The target is the beta subunit of a C-deglycosylation enzyme from Bacillota.

Target sequence: MGLVNNQRAYDKHLLWQGGEGNIVVGDSVVGFRFPVRIPNFRGNYLSCIEEFSFALDGQALDPDKIELVLNGKRFRIGDLPQLFAEYWYVLDVGIIEVLHEGGLQGKHRIDATMKLRYGYSAYFGVCKVVTSKCSKEYEF

Starting binder, a 75-residue minibinder: SEEEEDRAYDQVAEAMDKIDRLLEGGRDPQPAIDELIEAVRRSGSPAPRAVVREFAEQTDDPDIVSVAEEVLAAL

A model of the two together, with the target as the first chain:
Amino acid sequence: MGLVNNQRAYDKHLLWQGGEGNIVVGDSVVGFRFPVRIPNFRGNYLSCIEEFSFALDGQALDPDKIELVLNGKRFRIGDLPQLFAEYWYVLDVGIIEVLHEGGLQGKHRIDATMKLRYGYSAYFGVCKVVTSKCSKEYEF
Amino acid sequence: SEEEEDRAYDQVAEAMDKIDRLLEGGRDPQPAIDELIEAVRRSGSPAPRAVVREFAEQTDDPDIVSVAEEVLAAL
């Protein structure tokens, strides 16, 4: 029974659905996007995200080409550790946008990893980093 | 259905988040726990109960485990 803590129920919601597709600017397809949610029953500040990384068909994506769109605001993935006042609420759907010339065609697999720092109210002074992983196939 | 399961997840997650915020604030969570129990009881679907059970089985947070077990025991 070693799978319970290795595959958390919340983890499957890290990669969401609705709004995925290619990003078109004028006549050019400049990248692709897909929806994400915080993989926990509770929200958190963006500065508590210790890792938010992605792979496309097994190939790691360059974080310099990734932005998070959340509640009408755009954040570079590299800037997340500095965002102490930006809260990601449990029901909010974020959109990851990836600069990728030509976008994607057909079915592709996205792998996502998020490491979130949480404090537990029952344990004074204890913080845990929870690692969540999800893989999902999208049609672009 | 996937839509039914997603709706149940959102319902339970929102309720559990409210309960957790009350606990973190040192406030009595019991009214919010009672609301969740009634919502699961009134549901015409097994999905909300299944989501509560998943939270109880898969979280390290003892406060959430305790709440989820209380909800399940009341059903």

All structures and binding changes described here are computed predictions, not measurements.

## Trial 1: Y9D and R21I

Predicted affinity for the Y9D/R21I variant goes down relative to the template, the best design so far and at this point the starting binder. In binder helix 1, Tyr9 rests against the target's His13 and Arg21 hydrogen-bonds to its Tyr87. The variant cannot be placed reliably, and losing either the ring or the hydrogen bond could be responsible.

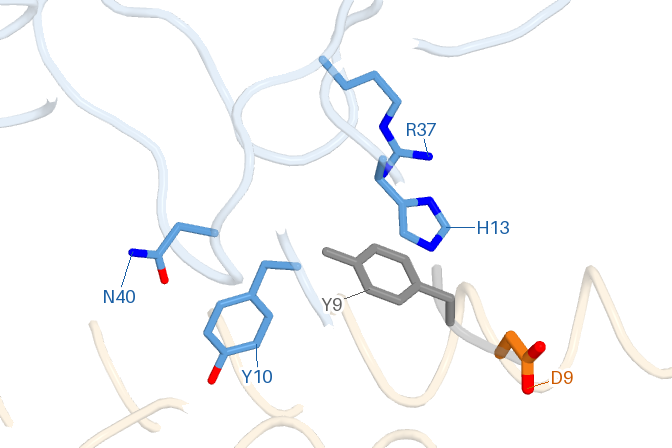
Y9D overlaid on the template's pose, with the old side chain gray, the new one orange, and target Tyr10, His13, Arg37 and Asn40 blue. Dashes in these pictures mark polar contacts in a single prediction; the text follows the consensus of the predictions, so the two can differ.

## Trial 2: E54R

In the E54R variant, the binder's predicted hold on the target is weaker. Glu54, in helix 3, touches target Ala9 and forms a salt bridge with target Lys12. Arginine leaves the binding geometry uncertain, plausibly because it brings positive charge to a positive patch.

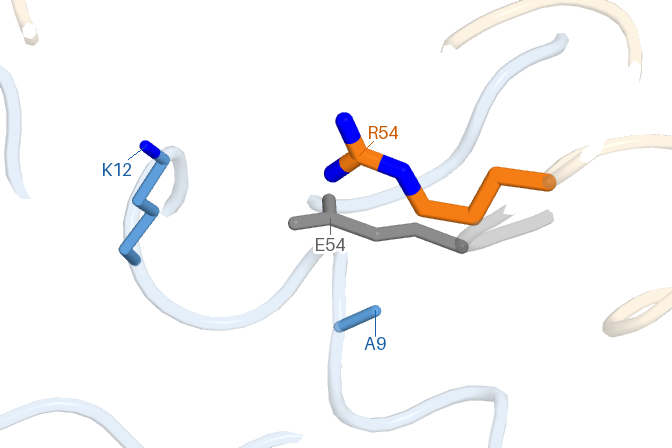
E54R beside target Ala9 and Lys12.

## Trial 3: E24R

Under E24R, the modelled interaction is essentially unaffected, and the template stands. In helix 1, a salt bridge to target Arg42 gives way to neighbouring positive charges, and binder Arg21 loses its hydrogen bond to target Tyr87. Neither contact appears to contribute much.

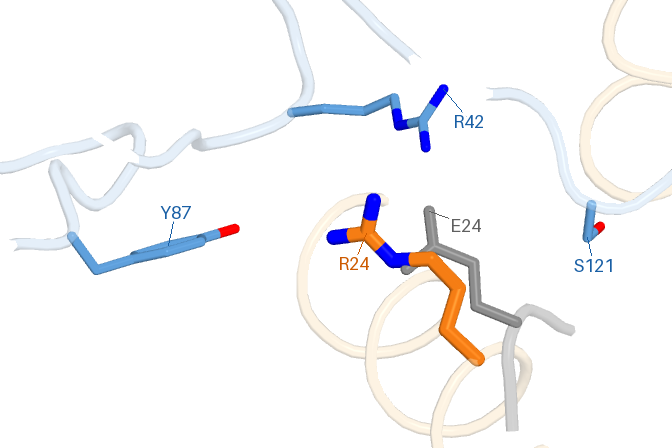
E24R with target Arg42, Tyr87 and Ser121.

## Trial 4: D60S and D61L

Predicted affinity for the D60S/D61L variant goes down. In the binder's loop, Asp60 pairs with target Lys128, while Asp61 pairs with target Arg42 and touches Tyr120. Removing both charges leaves no dependable pose, though their effects cannot be separated here.

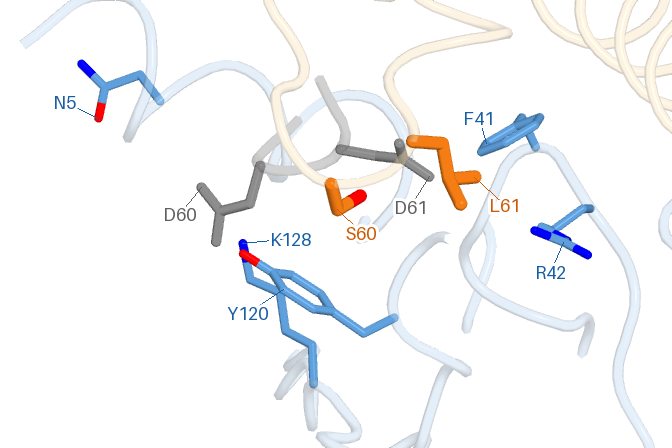
D60S and D61L near target Asn5, Phe41, Arg42, Tyr120 and Lys128.

## Trial 5: D6N and A13L

In the D6N/A13L variant, the binder's computed hold is stronger, and this becomes the template. In helix 1, Asn6 meets target Trp16 as aspartate did. Ala13 only grazes target Phe41 and Val90, whereas leucine nestles against both. Filling this hydrophobic space is the likelier cause, although neither mutation is tested alone.

The pose also shifts. Binder Glu2 and Glu5 gain salt bridges to target Lys136 and Lys12, and binder Tyr9 reaches Trp16, while binder Asp17, Arg21 and Glu24 lose contacts.

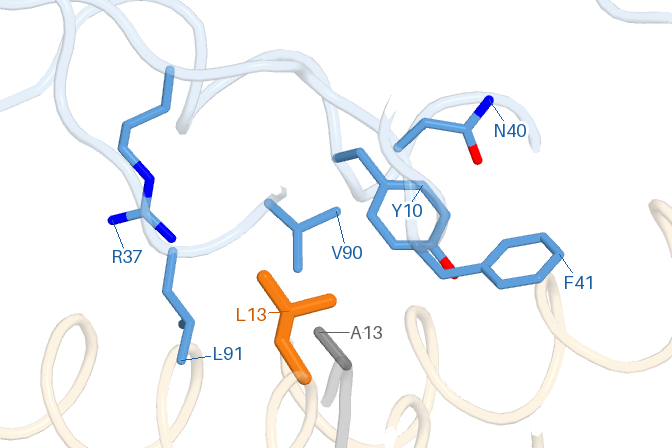
A13L among target Tyr10, Arg37, Asn40, Phe41, Val90 and Leu91.

## Trial 6: E2D and D60S

Under E2D and D60S, the predicted interaction is about the same, so neither is kept. The shorter Asp2 in helix 1 loses the bridge to target Lys136. Ser60 gives up a hydrogen bond to target Ser121 and only brushes Tyr120. This tolerance points to D61L as the liability in trial 4, although the pose has since moved.

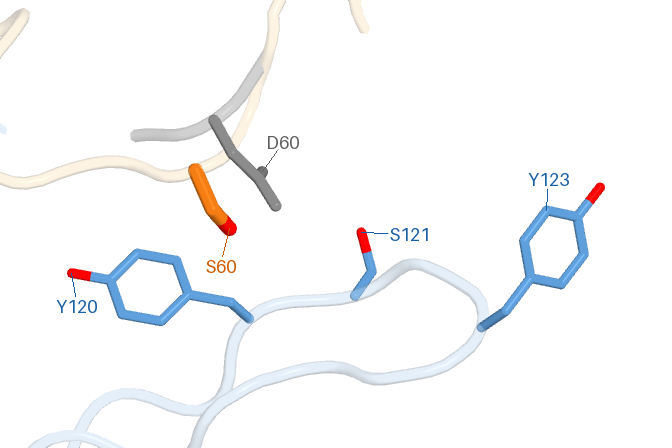
D60S near target Tyr120, Ser121 and Tyr123.

## Trial 7: D20Y

Predicted affinity for the D20Y variant stays about the same, and the template is retained. Asp20, in helix 1, forms a salt bridge with target Arg42. Tyrosine hydrogen-bonds to that arginine and lies against both it and Phe41. The pose shifts, adding target contacts at binder Phe55, Asp60 and Asp61 but removing some at Glu2, Glu5 and Tyr9. The gains and losses seem to cancel.

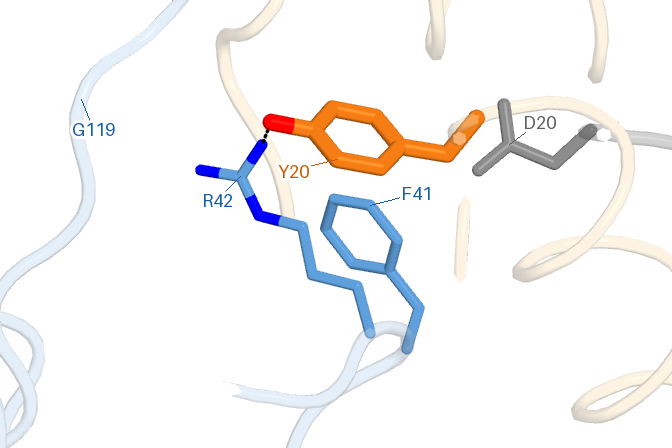
D20Y with target Phe41, Arg42 and Gly119.

## Trial 8: L13T and I64M

In the L13T/I64M variant, the binder's predicted hold is much weaker, with no trustworthy pose. Leu13 sits against target Phe41 and Val90, whereas Ile64, in helix 4, only skims target Arg42. The smaller, more polar threonine probably undoes the hydrophobic fit, though methionine may contribute.

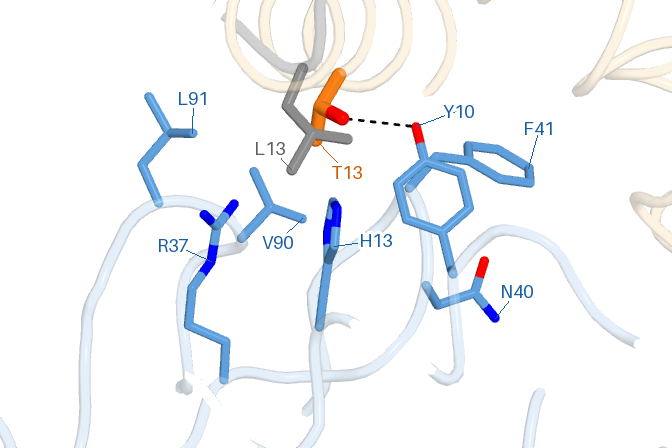
L13T among target Tyr10, His13, Arg37, Asn40, Phe41, Val90 and Leu91.

## Trial 9: E14L and T59V

Under E14L and T59V, the modelled interaction is favoured, and both enter the template. In helix 1, Leu14 replaces a charged side chain against target Leu91, which binder Leu13 now also reaches. In helix 3, Thr59 has no lasting target contact, but valine, with a methyl in place of the hydroxyl, meets target Phe41. Both suit a nonpolar surface, and either may account for the gain.

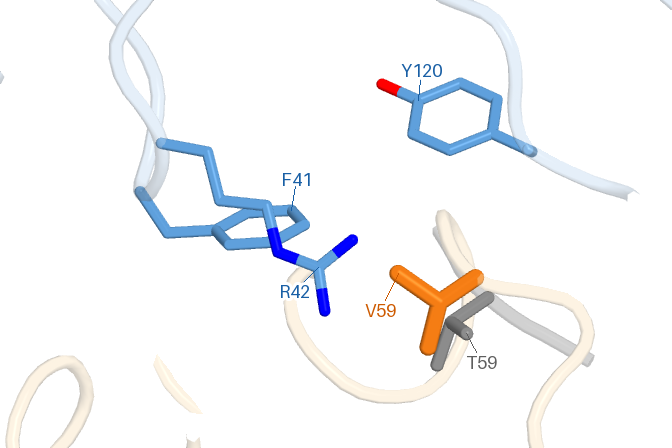
T59V near target Phe41, Arg42 and Tyr120.

## Trial 10: E54K and I64L

Predicted affinity for the E54K/I64L variant goes down sharply, and its placement is unreliable. Binder Glu54 lies along target Arg8, Ala9 and Tyr10, hydrogen-bonding to the Ala9 backbone, while Ile64 is peripheral. Lysine cannot accept that bond and may repel Arg8. This fits trial 2, although I64L could share the blame.

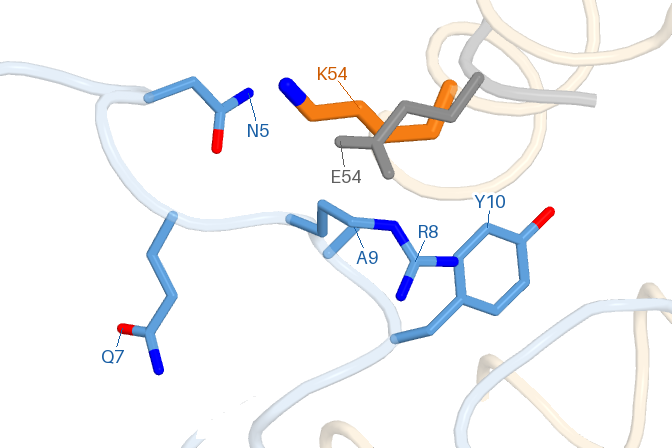
E54K overlaid on the template's pose, with target Asn5, Gln7, Arg8, Ala9 and Tyr10.

## Trial 11: Q58D

In the Q58D variant, the binder's computed hold is essentially unchanged, and glutamine stays. Gln58, in helix 3, hydrogen-bonds to target Asn40 and touches Phe41. Aspartate instead forms salt bridges with target Arg8 and Lys128, apparently an even exchange.

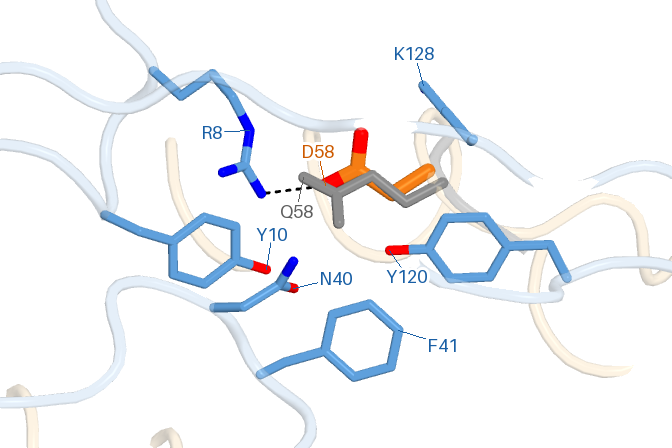
Q58D with target Arg8, Tyr10, Asn40, Phe41, Tyr120 and Lys128.

## Trial 12: E54L and D60N

Under E54L and D60N, the predicted interaction is disfavoured. Leu54 touches the target's Asn6, Gln7 and Tyr10 but lacks the hydrogen bond to its Ala9 backbone. Asn60 trades a hydrogen bond to target Ser121 for contact with Tyr123 and Phe124. Since serine is tolerated at binder position 60, losing Glu54 is the likelier cause.

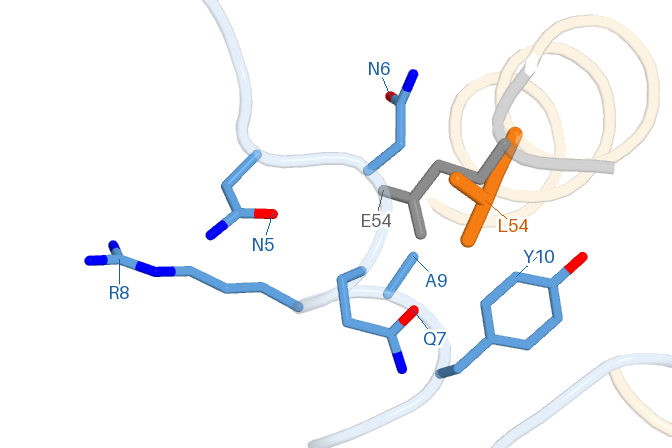
E54L beside target Asn5, Asn6, Gln7, Arg8, Ala9 and Tyr10.

## Trial 13: Q58E

Predicted affinity for the Q58E variant stays about the same, leaving the template in place. Binder Glu58 exchanges contacts with target Asn40 and Phe41 for a salt bridge to Arg8 and a backbone hydrogen bond with Lys128. As with aspartate, the new charge pairing seems only to replace what is lost.

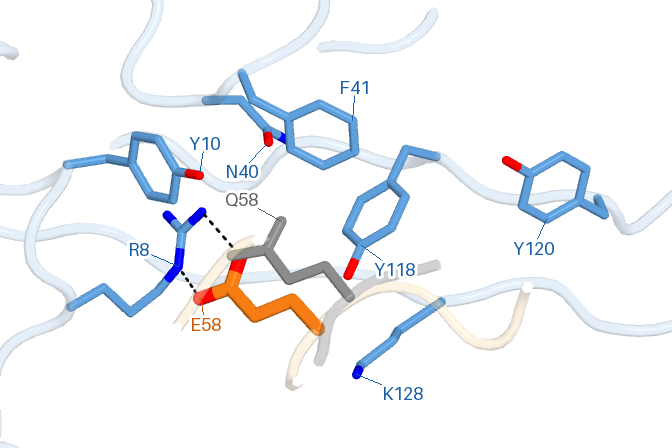
Q58E with target Arg8, Tyr10, Asn40, Phe41, Tyr118, Tyr120 and Lys128.

## Trial 14: E2R and F55E

In the E2R/F55E variant, the binder's predicted hold is far weaker, and no clear binding mode emerges. Binder Glu2 touches target Gln17 and pairs with Lys136, while Phe55, in helix 3, rests on target Phe41. Reversing the charge could hurt, but the bridge is dispensable in trial 6, so swapping an aromatic ring for a carboxylate is more suspect.

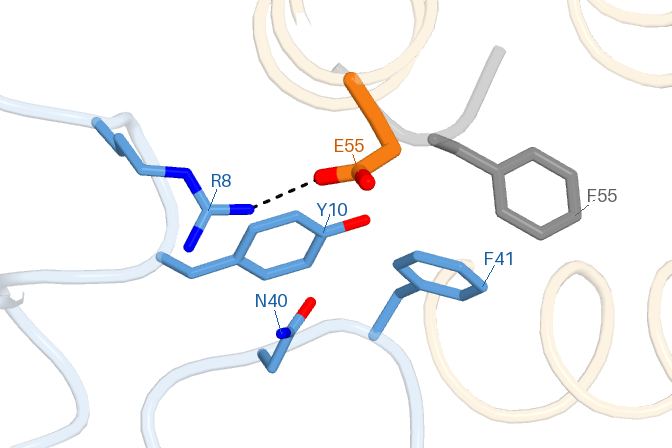
F55E near target Arg8, Tyr10, Asn40 and Phe41.

## Trial 15: D10W and V59H

Under D10W and V59H, the modelled interaction is strongly disfavoured, and the pose is uncertain. Asp10, in helix 1, lies against target Trp16 and Leu91 and forms a salt bridge with Arg37. Tryptophan removes that charge and adds bulk, while histidine puts a larger, polar group where Val59 meets target Phe41. Either could spoil the fit.

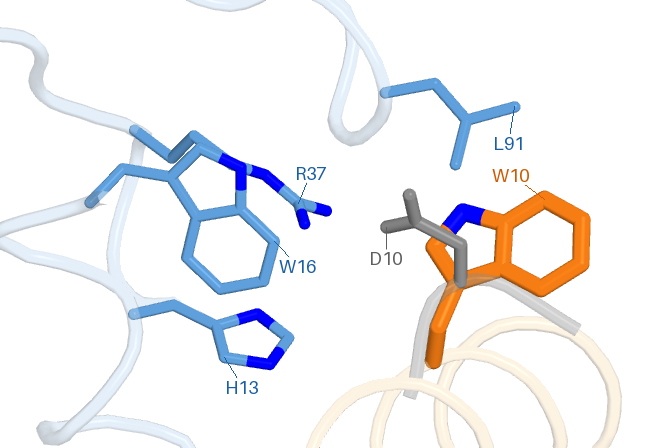
D10W among target His13, Trp16, Arg37 and Leu91.

## Trial 16: D17R

Predicted affinity for the D17R variant goes up, making it the template. Asp17, in helix 1, touches and hydrogen-bonds to target Tyr89. Arginine instead lies against target Val90, and binder Gln58 swaps its contact with target Phe41 for a backbone hydrogen bond with Lys128. Arginine's long aliphatic stem may extend the hydrophobic contact enough to outweigh the nearby charge of target Arg42.

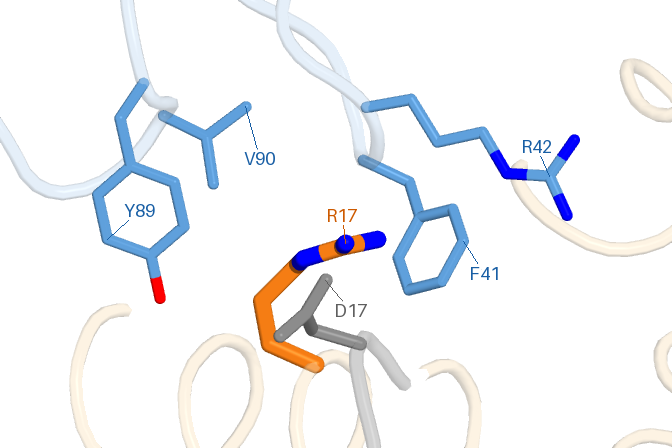
D17R with target Phe41, Arg42, Tyr89 and Val90.

## Trial 17: D63R

In the D63R variant, the binder's computed hold is stronger, and the mutation is carried forward. Neither side chain at this helix 4 position makes a persistent target contact, so the contacts do not explain the gain.

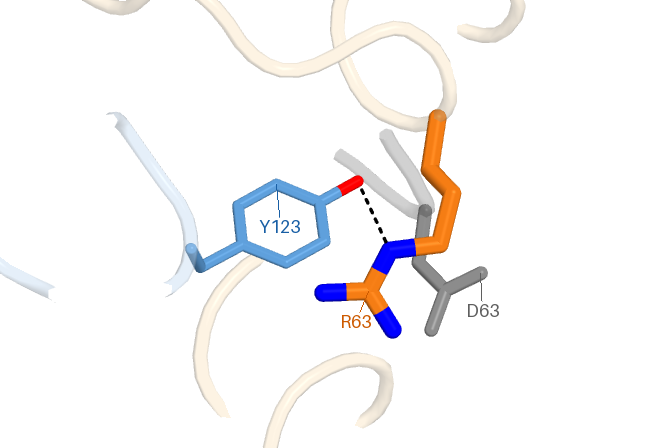
D63R with target Tyr123.

## Trial 18: D20W and R63G

Under D20W and R63G, the predicted interaction is heavily disfavoured. Binder Trp20 touches target Phe41 but forfeits the bridge to Arg42, and binder Leu13, Met16 and Arg17 lose contacts with target Leu91, Tyr10 and Val90, respectively. Tyrosine, tolerated at position 20, still hydrogen-bonds to Arg42, so that link may matter. Gly63 stays clear of the target but could destabilise helix 4.

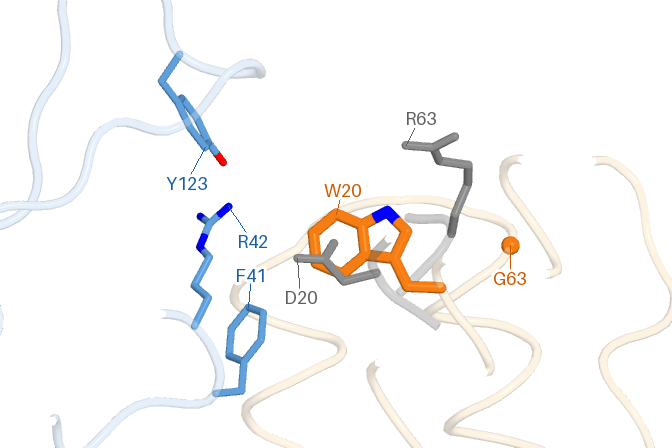
D20W and R63G with target Phe41, Arg42 and Tyr123.

## Trial 19: V65R and V67M

Predicted affinity for the V65R/V67M variant goes up, and both mutations are kept. Neither helix 4 position steadily contacts the target, before or after. Elsewhere, binder Asp20 reaches target Phe41 and binder Gln58 hydrogen-bonds to target Tyr10, while binder Met16 and Val51 lose contacts. The benefit is presumably indirect, and its cause is unclear.

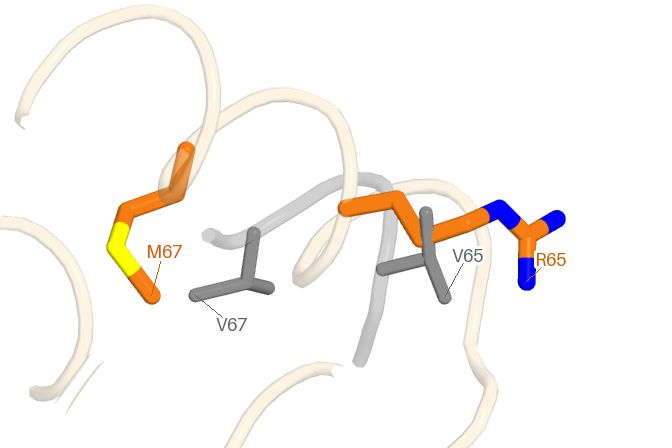
V65R and V67M, with the old binder overlaid on the new pose and no target residue near enough to draw.

## The final design

The best design overall carries D6N, A13L, E14L, D17R, T59V, D63R, V65R and V67M. It is predicted to bind far better than the starting binder, with a confidently modelled interface.

Final sequence: SEEEENRAYDQVLLAMRKIDRLLEGGRDPQPAIDELIEAVRRSGSPAPRAVVREFAEQVDDPRIRSMAEEVLAAL

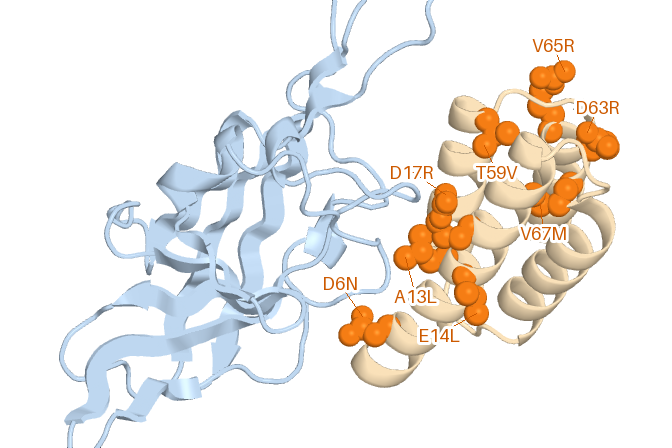
The final complex, with the target pale blue, the binder pale orange and the changed side chains as orange spheres.

The predictions favour covering the target's Phe41, Val90 and Leu91 with nonpolar side chains: leucine at binder positions 13 and 14, phenylalanine at 55 and valine at 59, joined by the stem of Arg17. Around this patch they favour keeping binder Tyr9 against target His13 and Trp16, Asp10 paired with target Arg37, and Glu54 against target Arg8 and the Ala9 backbone. Binder position 20 appears to want a polar partner for target Arg42, while 58 accepts glutamine or either acid. The final Arg63, Arg65 and Met67 lie away from the interface and offer no clear chemical rule.

The predictions argue against replacing Glu54, especially with a positive residue, and against putting polar groups into the hydrophobic patch or tryptophan at binder positions 10 and 20, though most of this evidence comes from paired mutations. Exchanging existing contacts for salt bridges at the rim brings no predicted gain.